# Designing a minibinder for a Myxococcaceae DUF1036 domain-containing protein

The target was a DUF1036 domain-containing protein from Myxococcaceae.

Target sequence: MTTRKLMMAVGALAGLGFAMPAHAWVQFCNGTSATIWTAYSWRQTSCATGWAKRGWWSLTPGQCKIVYGPAITNRYSYYFAEGGGRTWSGPYYTCTPYAAFNLCDHQCFSPSRNLGYRQLDTGSYTNYTLTLRP

Starting binder sequence: DDREDYEQGLILRILIYVEEGRIIEMTKEQIRAIIKHSKNPAYREWLAKLLAALEAGDEEAAREAVKKLRELIAAARQ

Here is the predicted structure of the unmutated complex.
């Protein structure tokens, strides 16, 4: 019991002996009337290119999900979303599997699409919610 | 704190594929997209040279462009 508080602080973020007062996270919310699917790319130094990618989070209308939970978030990260005849895209193209994935960005497994991701600027916020609107 | 750039990461992925001999049409599409969007003239120049080398099957020119792009990215990251 006595040491578990410190380990809990590291495990969700626990392990090095202190609790952080807040964690950076990124949450996506569906501001549309149709189900959408989202993919997210973040800085991950253990990956060969320095970037990771993960998808798919399905969001029914009004639903929110946390897509990034670790304590450290770059100011800039990248996303793609689609559903209800809409896309949320940008000029940063990477291989994106049709099936659910959690990969380093250099990985490209078949079948995949070449999808254009959009920059997300979280500024200096420790928590950020992106609402995808029509 | 954004010295590590997503565009550089996208370029590095392309370079890994060229070095591994895993060029696919998606790879060339990604090169064209960076050439169109990048604000870095050196990246545009050397990616254009890389793309031309890949389309011509010129392995030596492709290796030269890969080496130069890796040098440019390494210098930017210091």

All structures were computer models, and all effects on binding were predicted from them rather than measured.

## The first two helices and the N-terminus

The first design carried E7D, in the binder's first helix, where the glutamate had no steady contact with the target. In the model, the swap appeared beneficial to binding, and the design became the incumbent, the best so far. The aspartate made no steady contact either, and binder L10 stopped touching target Y92, so the contacts did not explain the gain.

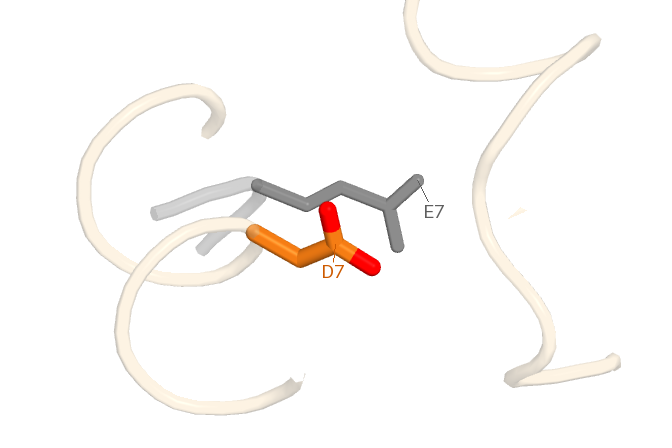
E7D, with the old side chain gray and the new one orange; target residues, blue in these close-ups, are too distant to be drawn here. Only one of the repeated predictions is pictured each time, with dashes for its possible hydrogen bonds; the discussion ignores those that don't recur across predictions.

H37R replaced a second-helix histidine that rested against target Y92. Predicted binding strength for this variant was lower than for the incumbent. The arginine lay against target P91 and Y92 and hydrogen-bonded to the P91 backbone, so the contacts gave no evident reason for the loss.

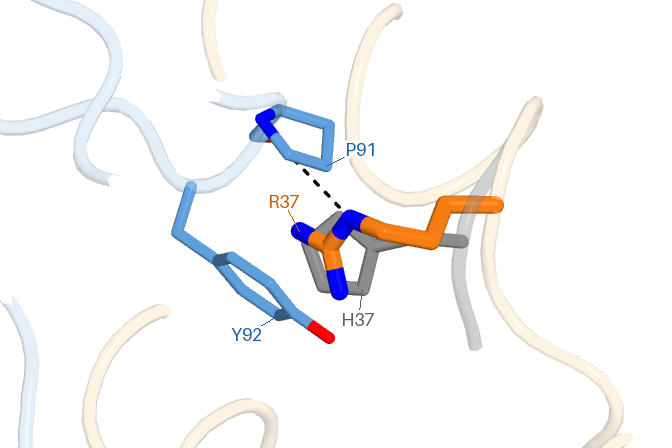
H37R beside target P91 and Y92.

D2V/E29S altered two acidic residues. Binder D2, near the N-terminus, had touched target Y76 and hydrogen-bonded to the R75 backbone, while E29, in the second helix, had hydrogen-bonded to target N114. With this pair, predicted binding suffered severely. The model could not place the binder reliably. Losing polar anchors may have been responsible, but the two swaps could not be judged separately.

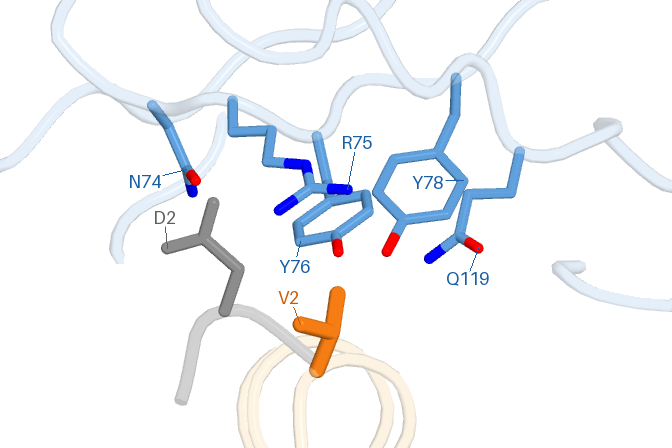
D2V with target N74, R75, Y76, Y78 and Q119.

## The connecting loop and the patch around target H106

I23L changed an isoleucine in the loop between the binder's first two helices, which had no lasting contact with the target. According to the structural model, the swap increased binding, and it was carried forward. The leucine packed against target C108. Leucine branches farther from the backbone than isoleucine, which probably let it reach this nonpolar side chain.

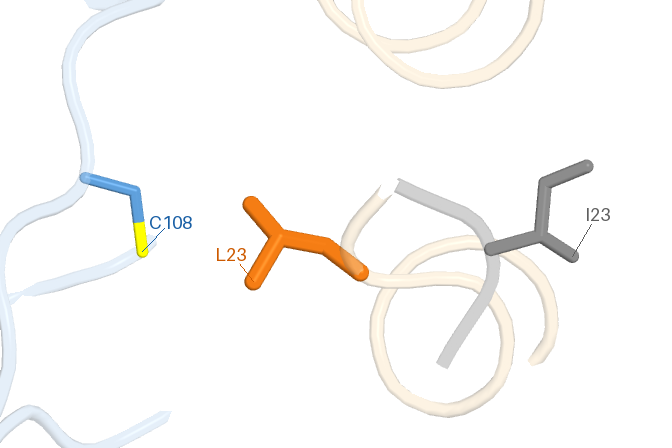
I23L near target C108, with the old binder laid onto the new pose.

The next design combined R13S/H37R. Binder R13, in the first helix, had formed a salt bridge with target D105, hydrogen-bonded to T94 and the Y93 backbone, and packed against H106. Binder H37 had touched target P91 and Y92. Relative to the incumbent, the pair made a better predicted binder, and both swaps were kept.

S13 retained only the H106 contact, and R37 again bonded to the P91 backbone. Elsewhere, binder D5 gained a backbone hydrogen bond with target W51, L10 regained Y92, and Y17 reached C108. Since H37R alone had been unfavorable, removing the bulky R13 plausibly let the helix settle, although R13S was never tested alone and L23 was now present too.

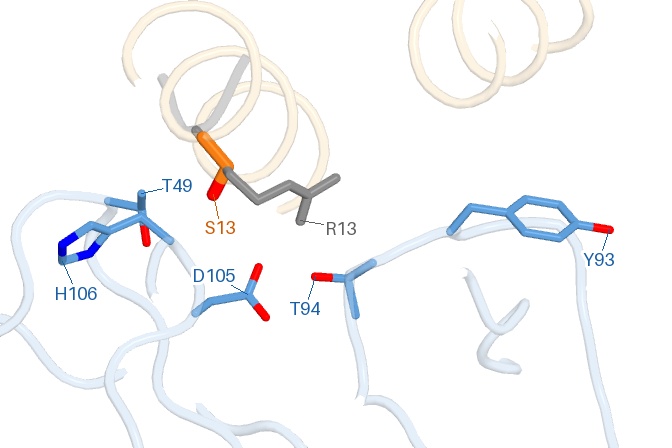
R13S with target T49, Y93, T94, D105 and H106.

## The first helix against target R43 and W51

G9Y put an aromatic ring where the binder's glycine had only grazed target T49 and W51. The swap made predicted binding much weaker. The tyrosine contacted target R43, T49, G50 and W51 and hydrogen-bonded to R43, but binder D5 lost its packing against R43 and its backbone bond with W51. The ring probably crowded a spot where the helix needed to lie close.

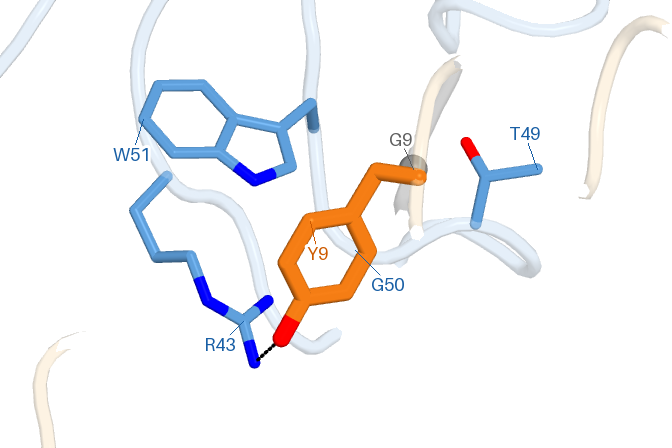
G9Y among target R43, T49, G50 and W51.

D5E lengthened the binder aspartate that made those contacts and formed a salt bridge with target R43. The swap appeared inconsequential for modelled binding, and the incumbent stayed. Glutamate kept the salt bridge and the W51 bond, and added a hydrogen bond to target N74. The negative charge seemed to matter more than the length of its side chain.

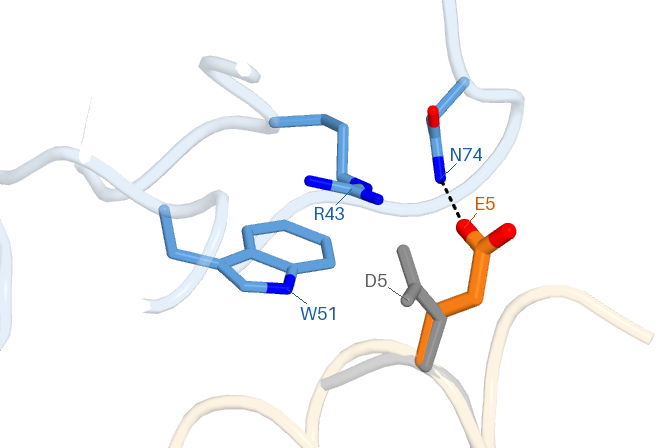
D5E with target R43, W51 and N74.

## The second helix against target Y93 and N114

M26L/A33V changed two nonpolar binder residues. M26 had lain against target C95, C108 and N114, and A33 against Y93. Computed binding strength seemed level with the incumbent, and the pair was not adopted. L26 reached only N114 and V33 stayed on Y93, while binder Y17 and Q30 lost their packing against C108 and N114, respectively. Either these contacts were dispensable or the larger valine compensated.

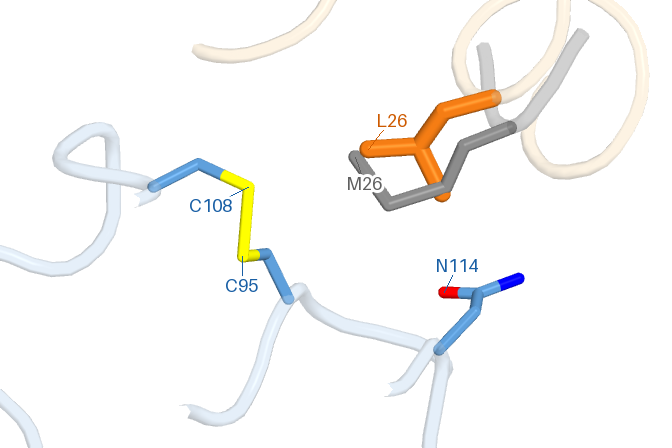
M26L beside target C95, C108 and N114.

Q30L replaced a binder glutamine that both touched and hydrogen-bonded to target N114. On this swap, predicted binding suffered heavily, and no dependable binding pose emerged. Leucine is similar in size but its side chain cannot hydrogen-bond, which suggested that N114 needed a polar partner.

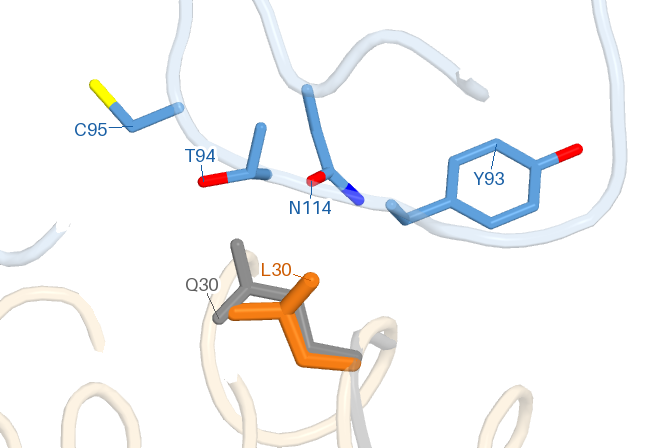
Q30L near target Y93, T94, C95 and N114, with the variant laid onto the earlier design's pose.

## The target-facing side of the first helix

In R3V/S13G, the binder's arginine had rested on target Y76 and its serine on H106. According to the model, the pair decreased binding. V3 still met Y76, whereas G13 only brushed T49 and H106, and binder Q30 stopped packing against N114. Glycine may have left a gap or loosened the helix, but the valine could also have contributed.

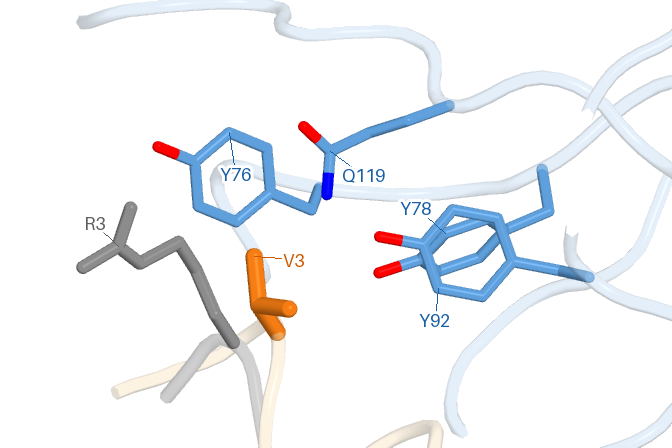
R3V with target Y76, Y78, Y92 and Q119.

L12N made a polar residue of the binder leucine lying against target T49. Relative to the incumbent, the variant was predicted to be a poorer binder. Asparagine still touched T49, but the hydrogen bonds from binder D5 to W51 and from binder R77 to T49 disappeared, as did Q30's packing on N114. Leucine's nonpolar surface probably seated the helix better against this target loop.

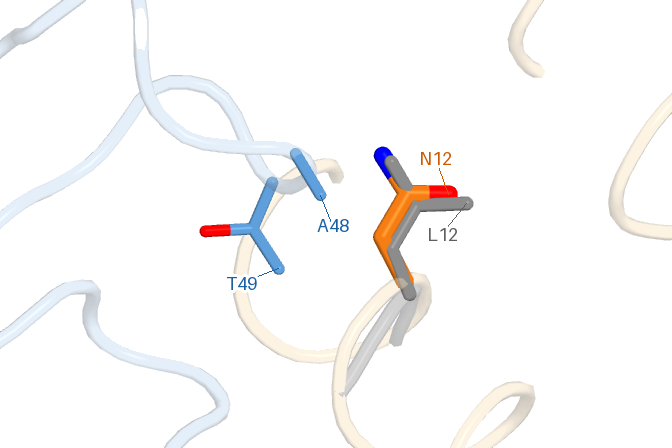
L12N beside target A48 and T49.

Y6L/R22K paired a helix swap with a loop swap. Binder Y6 had nestled among target W51, Y78 and Y92, while R22 had only skimmed H106 and C108. Together the swaps made computed binding far weaker. L6 touched the same aromatic residues, K22 held no steady contact, and binder R3 lost target Y76. A leucine might fill an aromatic cluster less well than a flat ring, although this design alone could not show that.

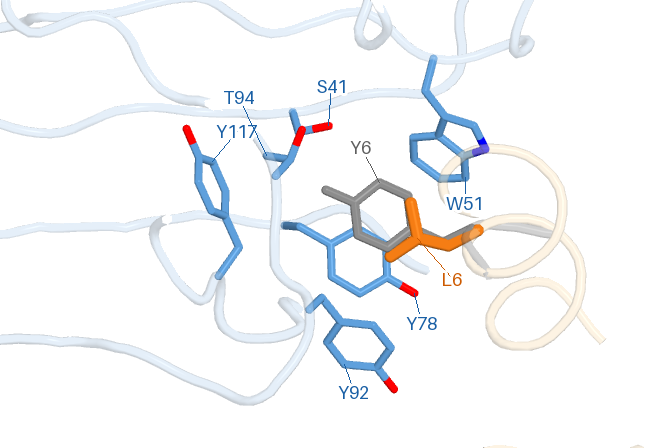
Y6L with target S41, W51, Y78, Y92, T94 and Y117.

## The second helix, its preceding loop and the C-terminus

R37A shortened the binder arginine that lay across target P91 and Y92 and bonded to the P91 backbone. The swap appeared detrimental to predicted binding. Alanine kept only the packing against P91. In this background a long side chain seemed useful, presumably for covering Y92 and donating the hydrogen bond.

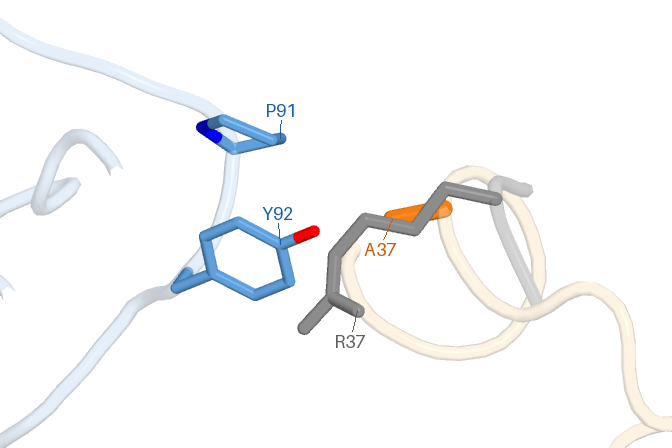
R37A beside target P91 and Y92.

R22K was next made alone, at the binder loop position that skimmed target H106 and C108. Predicted binding strength was about level with the incumbent, which remained in place. The lysine had no steady contact, so the arginine's light touch seemed expendable. This pointed to Y6L as the main cause of the large loss with Y6L/R22K.

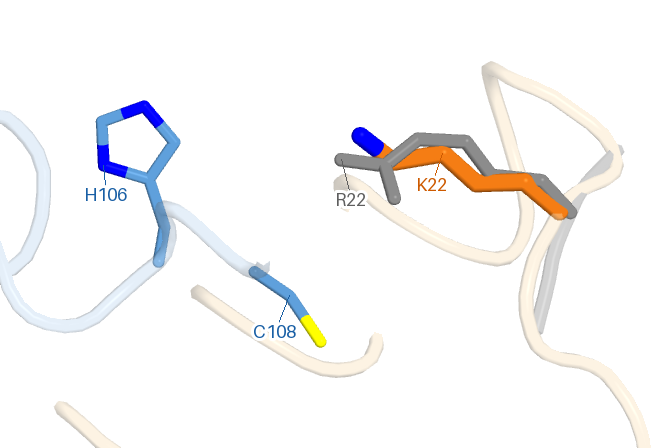
R22K near target H106 and C108.

L23G/R77K changed the loop leucine resting on target C108 and a fourth-helix arginine that hydrogen-bonded to the target's T49 backbone while sitting near the like-charged R43. With these swaps, modelled binding suffered. Neither new residue held a steady contact. Binder M26 shifted its packing from target C108 to R113, and D5 no longer packed against R43. Uncovering C108 was a plausible cause, consistent with I23L, but the lost T49 bond could also have mattered.

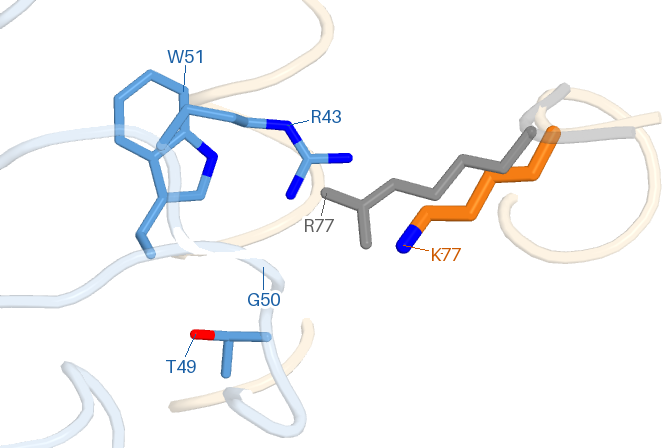
R77K with target R43, T49, G50 and W51.

R22T/Q30A replaced the loop arginine beside target H106 and C108 and the binder glutamine bonded to target N114. According to the structural model, the pair decreased binding. Neither replacement engaged the target steadily, and binder Y17 and A33 lost C108 and Y93, respectively. Given Q30L and the neutral R22K, the missing glutamine was the likelier cause, though threonine was never tested alone.

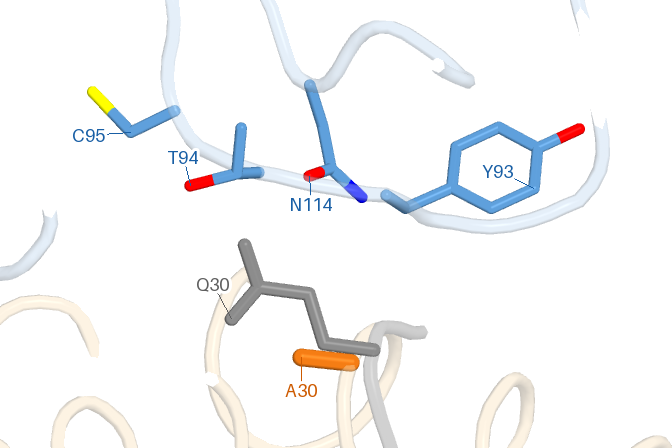
Q30A with target Y93, T94, C95 and N114.

## The interface as a whole

The best design carried E7D/R13S/I23L/H37R. It was predicted to bind far better than the starting binder, with a confidently modelled interface.

Final binder sequence: DDREDYDQGLILSILIYVEEGRLIEMTKEQIRAIIKRSKNPAYREWLAKLLAALEAGDEEAAREAVKKLRELIAAARQ

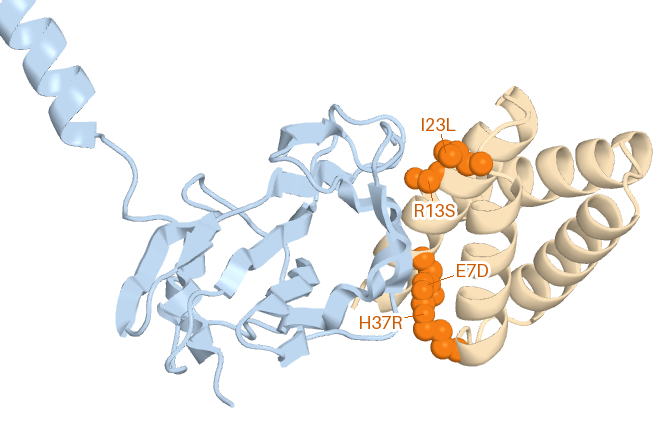
The final complex, with the target pale blue, the binder pale orange and the side chains that differ from the start as orange spheres.

Along the binder's first helix, the predictions favored an acid at position 5 facing target R43, tyrosine at 6 among W51, Y78 and Y92, and leucine at 12 against T49. They also favored a small residue at 9 and, less certainly, serine at 13 beside H106, which binder I16 and Y17 also contacted. Further along, they favored leucine at 23 on target C108, a hydrogen-bonding glutamine at 30 for N114, and arginine at 37 over P91 and Y92, the last only once S13 and L23 were present. Aspartate at 7 was preferred for no visible reason.

The predictions argued against bulk at binder position 9, leucine at 6, asparagine at 12, nonpolar residues at 30, and replacing D2 and E29 together. Extra contacts did not reliably improve predicted binding, and the side chains favored appeared to be those that fitted without displacing their neighbors.